The target was an ArsR-type helix-turn-helix protein, from a family of DNA-binding transcriptional regulators. The site lay along one of its helices and the neighbouring strands, and the binder was a 91-residue miniprotein that met this surface with two helices.

Target sequence: MGATKTDLFTKEQNDMANMAKALGHPARIAILQYLVKKNACVCGDLVEELGLAQATTSQHLKELKTAGLIQGTIEGASVCYCIDPKVWKQYQQLFSGFFQDVDLLKSCC

Starting binder: HLTKEEKREIRIAKLQKDAAYYNKPLMYHFYRVEYYDSLIRKLEKNIDNLSKKEKKAYKYYKKQYKYHNKRYDHYLVLYTKAENEIKELRK

Folding the sequences together gives this model.
């Protein structure tokens, strides 16, 4: 537990930071975009679709699972990955609220 | 006899073979972690109402998850070390 997480900052600030960290790698963005494009659980070899080494892909999948953005399920001998729609909506709502409009009439200073 | 560049290429090739060797047990344990995680999550949906048989299975699945996660981490360290050395040699 780092000093920056619990003692000085709100729950929302810590949640935002953790969510940003989960998205803070282009491979994880690519995985999420691929899953969104498929709009379904993806079984089989994400490696071939993404051009990443299996070990690298597995590490990023573990990171995304820990963040709650995806869930793994077993179908036969394969692992299938799906976006968790509840967590996806939480990310959407939190980031939308964070990037609220700024007053453009006062932006020049 | 061999140039510095040729020695570097030979070393990179050796590290690539090491990474490929570690990738096999790494991915095996990754699958086992995902497998037991799936079984654990199914039971946790009804955690307060598990039968005796399900409680025994739950303990077994958590033990297996922990074992395979440790093995995954072990091979990930070895794999990553090989990959990082390749990166350093290619600078």
């Amino acid at each position: 537990m780092g000093a920056t997480k619990t003692d000085l900052f709100t729950k929302e600030q810590n949640d935002m930071a953790n969510m940003a960290k989960a998205l803070g790698h282009p491979a994880r963005i690519a995985i999420l975009q691929y899953l969104v494009k498929k709009n379904a659980c993806v079984c089989g070899d994400l490696v071939e679709e993404l051009g990443l080494a299996q070990a690298t892909t597995s590490q990023h999948l573990k990171e995304l699972k820990t963040a709650g953005l995806i869930q793994g399920t077993i179908e036969g001998a394969s692992v299938c990955y799906c976006i968790d729609p509840k967590v996806w909506k939480q990310y959407q709502q939190l980031f939308s609220g964070f990037f609220q409009d700024v007053d453009l009439l006062k932006s020049c200073c | 006899h061999l140039t510095k560049e040729e020695k570097r290429e030979i070393r990179i090739a050796k590290l690539q073979k090491d990474a490929a060797y570690y990738n096999k047990p790494l991915m095996y344990h990754f699958y086992r972690v995902e497998y037991y995680d799936s079984l654990i999550r199914k039971l946790e949906k009804n955690i307060d109402n598990l039968s005796k048989k399900e409680k025994k299975a739950y303990k077994y699945y958590k033990k297996q998850y922990k074992y395979h996660n440790k093995r995954y981490d072990h091979y990930l360290v070895l794999y990553t070390k090989a990959e990082n050395e390749i990166k350093e040699l290619r600078k």

At the outset, the binder's first helix laid L26, M27 and F30 along the target helix from Q54 to L61, put Y31 against target V79, and paired E34 and D37 with target K65. Its second helix brought N69, Y72, D73, L76 and Y79 to the stretch from target A55 to K62. Every structure and effect described here was computed by a predictive model, and none was measured. Each mutant was made from the best binder so far, the template.

The first mutant changed L to Y at position 76, and predicted affinity rose. Both side chains rested on target Q59, but with tyrosine in place the neighbouring binder Y72 gained a hydrogen bond to that glutamine, while binder Y35 eased off target I74. The broader ring may have held the flexible amide in a better position. Y76 was carried forward.

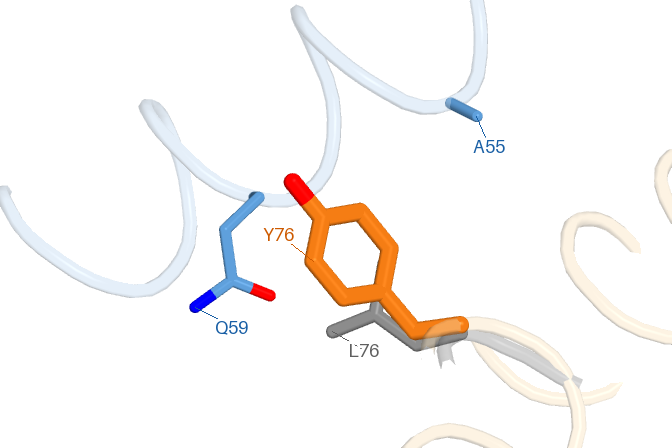
L to Y at position 76 beside target A55 and Q59, with the old side chain gray, the new one orange and target residues blue. The close-ups each come from a single predicted structure, whose polar contacts are dashed; the description keeps to bonds found in a majority of the models.

Combining M to T at position 27 with Y to H at position 31 was predicted to weaken binding sharply. M27 had lain across target Q54 and S58, and Y31 had covered target I74, A77 and V79. Both replacements were smaller and more polar, and probably covered less surface, but the mutant could not be placed reliably and the two effects could not be separated.

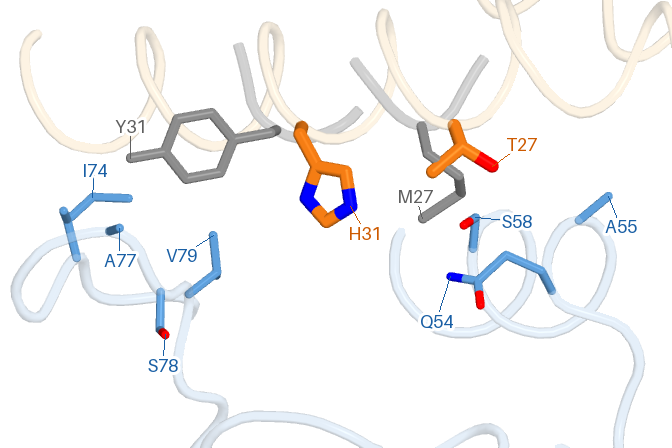
M to T at position 27 and Y to H at position 31, with target Q54, S58, I74, A77 and V79.

With E to K at position 34 and R to L at position 41, the mutant came out far behind in the prediction. E34 had formed a salt bridge with target K65 and a hydrogen bond with target Y81, whereas R41 only grazed target Q71 and G72. No dependable complex emerged, though a lysine facing another lysine was the obvious suspect.

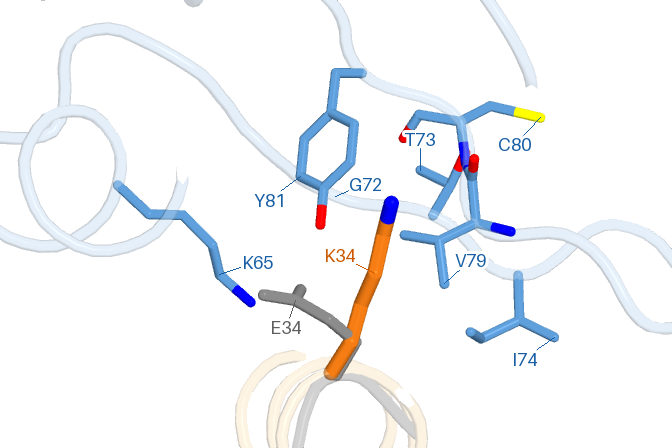
E to K at position 34, laid onto the template's pose near target K65, V79 and Y81.

M to T at position 27, together with D to I at position 37, was expected to hurt badly. The pair removed both the long side chain lying on target Q54 and S58 and a carboxylate paired with target K65. Either loss could have mattered, and the binding mode became too uncertain to inspect.

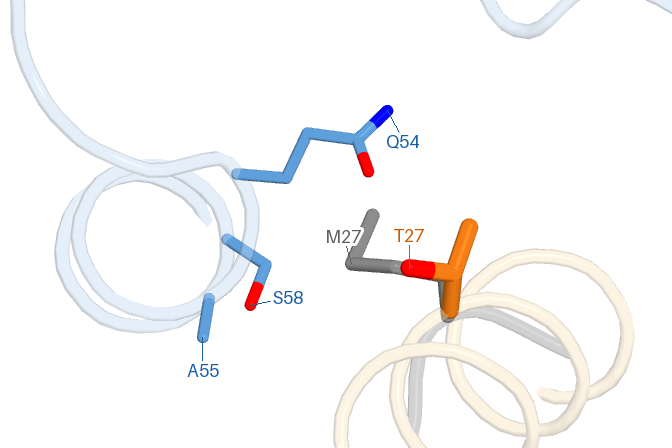
M to T at position 27, superimposed on the template's pose beside target Q54, A55 and S58.

When M to T at position 27 came with Y to W at position 35, predicted affinity again fell steeply. Y35 had only brushed target I74, and the mutant had no trustworthy placement in which to judge the tryptophan. All three mutants carrying T27 had now fared alike, which pointed to the short, branched threonine without isolating it.

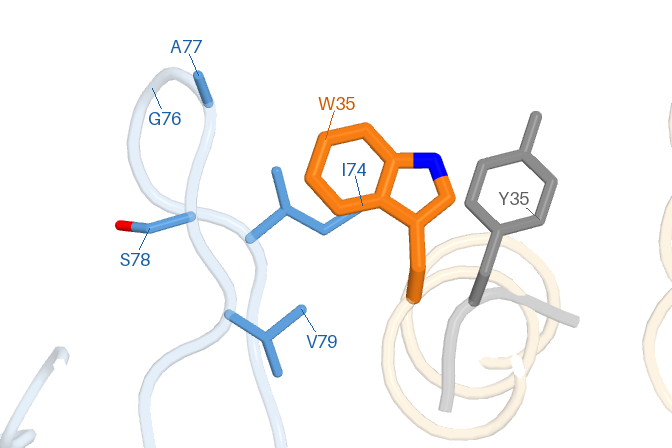
Y to W at position 35, with target I74, A77 and V79.

F to Y at position 30, with the reversion Y to L at position 76, was predicted to weaken binding. The new hydroxyl at position 30 reached target Y81, but the ring left target L61, and binder E34 no longer leaned on target Y81. The hydrogen bond from binder Y72 to target Q59 that had arrived with Y76 also disappeared. Since the reversion undid an earlier gain, Y30 could not be judged separately.

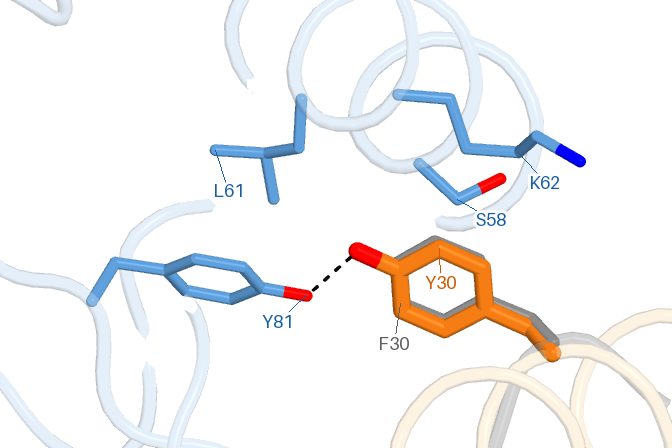
F to Y at position 30 among target S58, L61, K62 and Y81.

Changing Y to H at position 72 and Y to F at position 79 brought a large fall in predicted affinity. Y72 had hydrogen-bonded to target S58 and Q59 while lying against target K62, and Y79 had sat on target A55. The shorter histidine probably could not span the same network, although the modelled complex was too uncertain to show this.

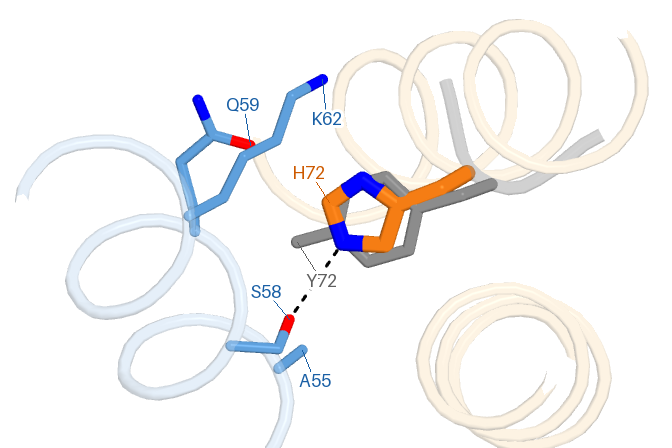
Y to H at position 72, with target A55, S58, Q59 and K62.

L to V at position 26 and S to W at position 38 together came out ahead in the prediction. Valine kept the contact with target A55, and binder N23 gained a hydrogen bond to that alanine's backbone. Where serine had scarcely reached target I74, tryptophan spread over both T73 and I74 on the target strand. The added burial was a plausible explanation, though either mutation could have contributed. Both entered the template.

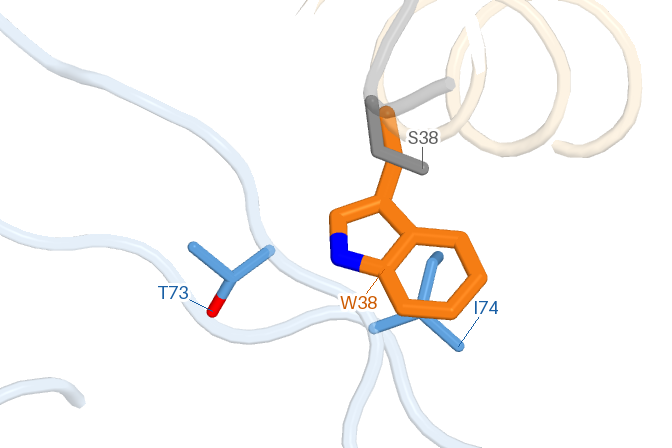
S to W at position 38 beside target T73 and I74.

The pair N to E at position 69 and Y to F at position 72 was expected to hurt. E69 turned a hydrogen bond with target K62 into a salt bridge. F72 stayed against target S58, Q59 and K62, but without a hydroxyl it made none of the tyrosine's hydrogen bonds, and binder M27 slipped off target S58. The new charge pair apparently did not repay those losses.

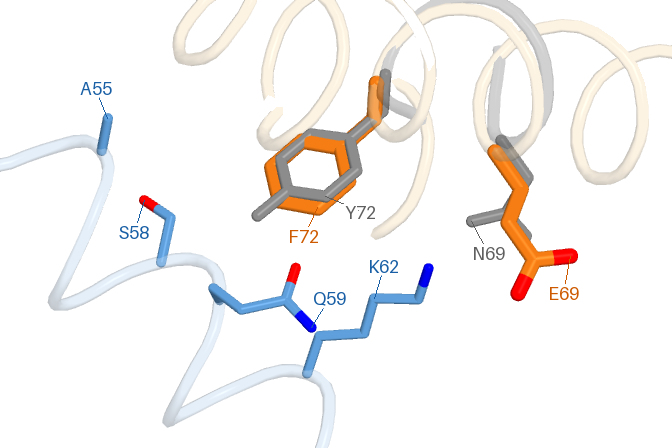
N to E at position 69 and Y to F at position 72, with target S58, Q59 and K62.

After M to S at position 27 and E to Q at position 34, predicted affinity fell. Serine offered a hydrogen bond to target Q54 in place of methionine's packing on target Q54 and S58. Glutamine reduced the salt bridge with target K65 to a neutral hydrogen bond and lost touch with target Y81. Binder N23 and Y72 also gave up hydrogen bonds to target Q54 and S58, respectively, suggesting a wider loosening.

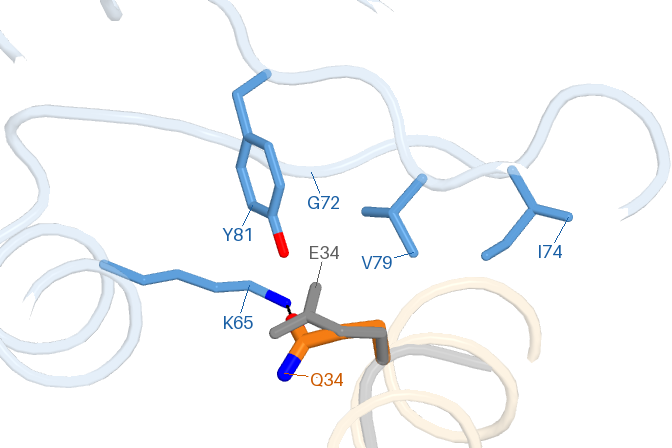
E to Q at position 34 near target K65, V79 and Y81.

V to E at position 33, with Y to F at position 79, was predicted to strengthen binding. V33 had made no lasting contact, but glutamate reached target K62 and formed a salt bridge as binder N69 let go of that lysine. F79 lay on target A53 as well as A55, a small nonpolar patch suited to a plain aromatic ring. Binder R41 also gained a hydrogen bond to the backbone of target G72. Both mutations were kept, their separate shares unknown.

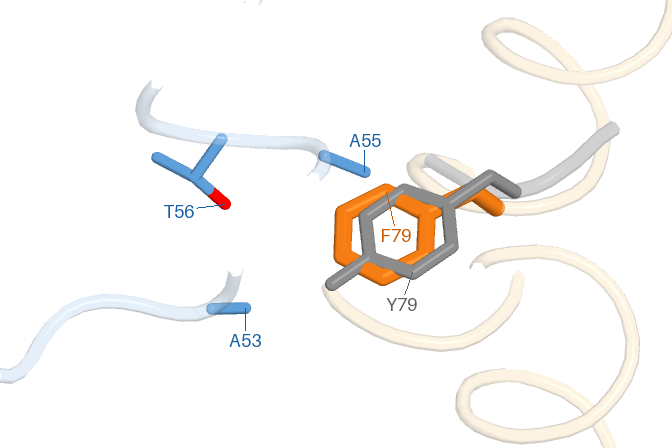
Y to F at position 79, with target A53, A55 and T56.

A mutant carrying E to N at position 33 and E to K at position 83 came out behind in the prediction. The short, neutral asparagine hardly reached target K62, although binder N69 recovered its hydrogen bond there. Position 83 had no stable contact with either side chain. The lost contact at position 33 seemed the likelier cause, but the pair also made the binder more positive opposite a site bearing lysines.

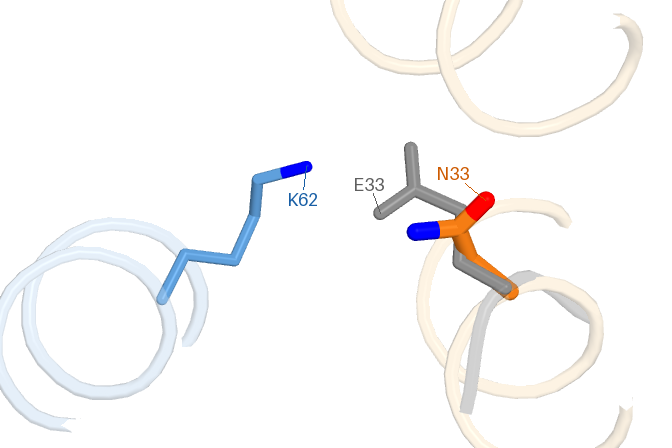
E to N at position 33 beside target K62.

M to G at position 27 plus Y to K at position 35 lowered predicted affinity. In this template M27 touched target V47, Q54 and S58, and glycine left that patch almost bare, while binder Y72 lost its hydrogen bond to target S58. K35 did settle against target I74. The missing methionine, perhaps along with glycine's poor fit to a helix, probably outweighed that contact.

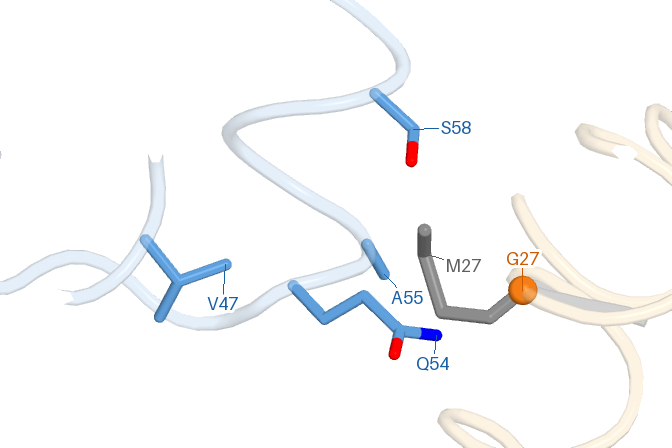
M to G at position 27, with target V47, Q54, A55 and S58.

On its own, F to M at position 79 was predicted to weaken binding greatly. Methionine held on to target A55 but not A53. Farther away, binder R41 lost its hydrogen bond to target G72 and came near the like charge of target K65. A flat, rigid ring seemed to cover the two alanines better than a flexible chain, though the contact changes were modest for so large an effect.

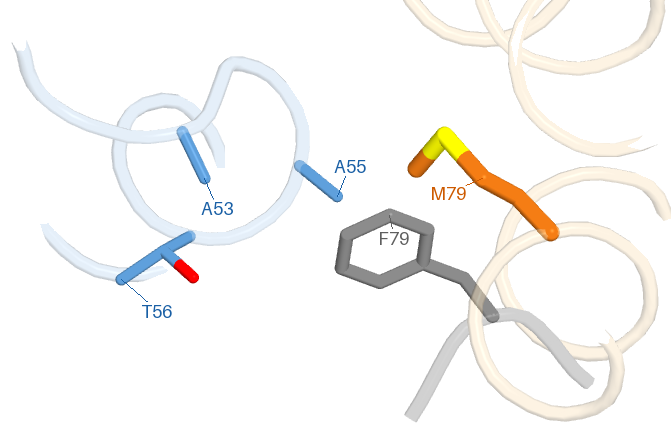
F to M at position 79 next to target A53, A55 and T56.

W to T at position 38 left predicted affinity about the same. Threonine exchanged the indole's packing on target T73 and I74 for a hydrogen bond to the backbone of target I74, while binder E34 moved against that isoleucine and binder R41 bonded to target Q71. This strand apparently accepted either nonpolar cover or a polar partner. The template kept W38.

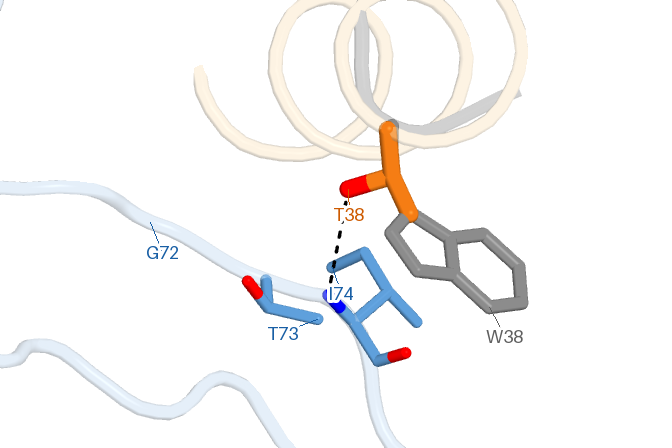
W to T at position 38, with target G72, T73 and I74.

E to M at position 33 came out level in the prediction. Methionine lay along target K62 instead of pairing with its charge, and binder N69 and D73 supplied a hydrogen bond and a salt bridge to the lysine. The charge at position 33 thus seemed dispensable when a long side chain stayed in contact and neighbours satisfied the amine. E33 remained.

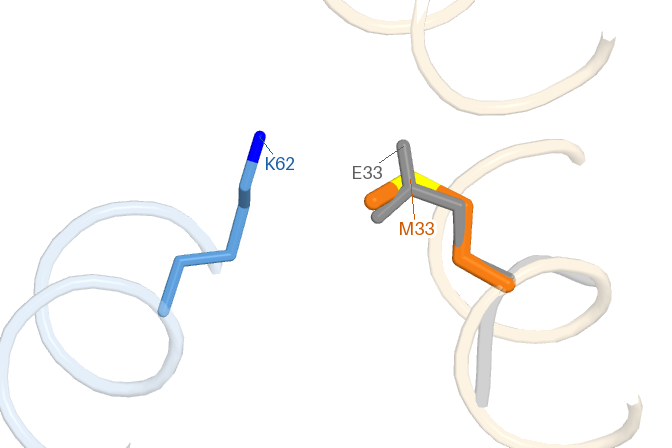
E to M at position 33 next to target K62.

Y to M at position 31 with E to W at position 34 was expected neither to help nor to hurt. M31 preserved the contact with target V79. W34 gave up the salt bridge to target K65 and the hydrogen bond to target Y81, but filled the space between helix and strands, touching target L61, K62, K65, I70, G72, V79 and Y81. Broad packing may have compensated for the polar bonds. The template was unchanged.

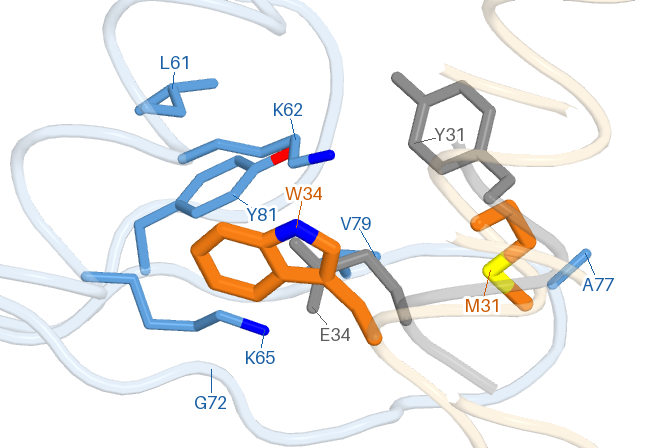
Y to M at position 31 and E to W at position 34, with target L61, K62, K65, V79 and Y81.

With M to Y at position 27 alone, predicted affinity fell. Tyrosine touched target Q54 but missed target V47 and S58, and binder E34 lost its hold on target Y81. Bulk was evidently not enough here, and methionine's flexible chain probably followed the surface in a way the ring could not.

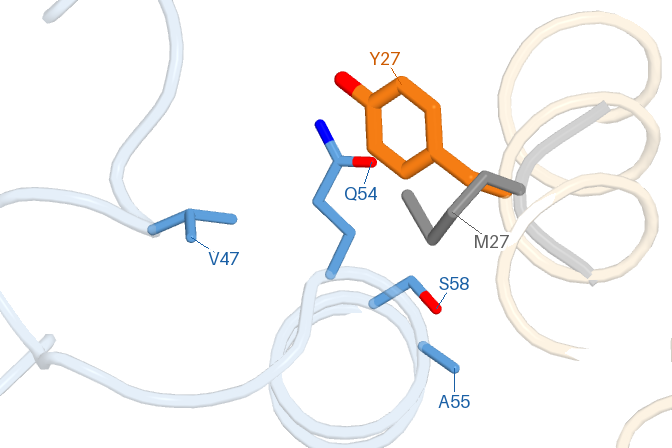
M to Y at position 27 among target V47, Q54, A55 and S58.

M to H at position 27 combined with E to R at position 34 came out far behind in the prediction. With no credible placement of the mutant, only the old contacts offered clues. Histidine put a polar ring where methionine had fitted target V47, Q54 and S58, and arginine put a positive charge where glutamate had paired with target K65.

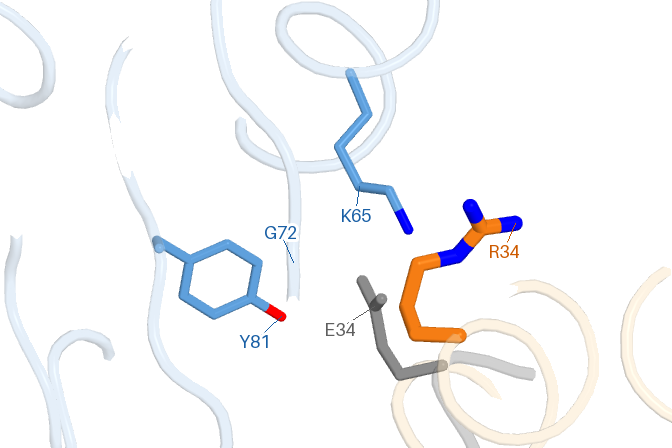
E to R at position 34, overlaid on the template's pose near target K65, G72 and Y81.

The best design overall carried L to V at position 26, V to E at position 33, S to W at position 38, L to Y at position 76 and Y to F at position 79. It came out far ahead of the starting binder in the prediction, with a confidently modelled interface.

Final binder: HLTKEEKREIRIAKLQKDAAYYNKPVMYHFYREEYYDWLIRKLEKNIDNLSKKEKKAYKYYKKQYKYHNKRYDHYYVLFTKAENEIKELRK

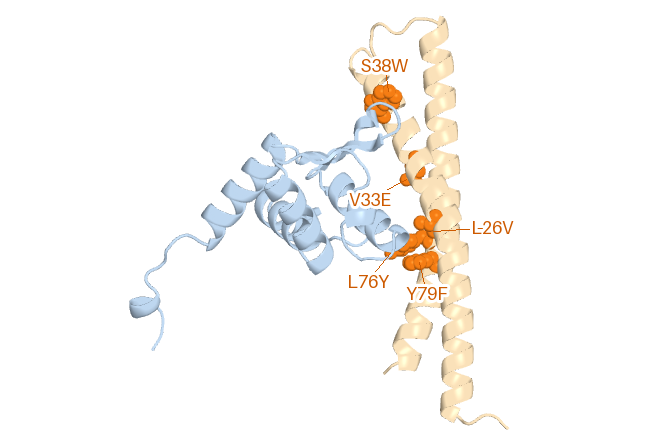
The whole final complex, with the target pale blue, the binder pale orange and side chains that differ from the start as orange spheres.

Along the target helix, the predictions favored closely fitted nonpolar and aromatic side chains. On the binder's first helix, that meant a flexible methionine at position 27 over target V47, Q54 and S58, with phenylalanine at position 30 against target L61. On the second, it meant tyrosine at position 72 to hydrogen-bond with target S58 and Q59, tyrosine at position 76 against target Q59, and phenylalanine at position 79 over target A53 and A55. Acidic residues at binder positions 33, 34 and 37 suited target K62 and K65, although methionine at 33, or tryptophan at 34 alongside methionine at 31, served about equally well through packing. Position 38 could meet the target strand with either tryptophan or threonine. The changes to avoid, by these predictions, were replacing binder M27 and giving up the ring at position 79 and, on the less direct evidence of paired mutations, removing the hydroxyl of binder Y72 or placing a positive charge at position 34.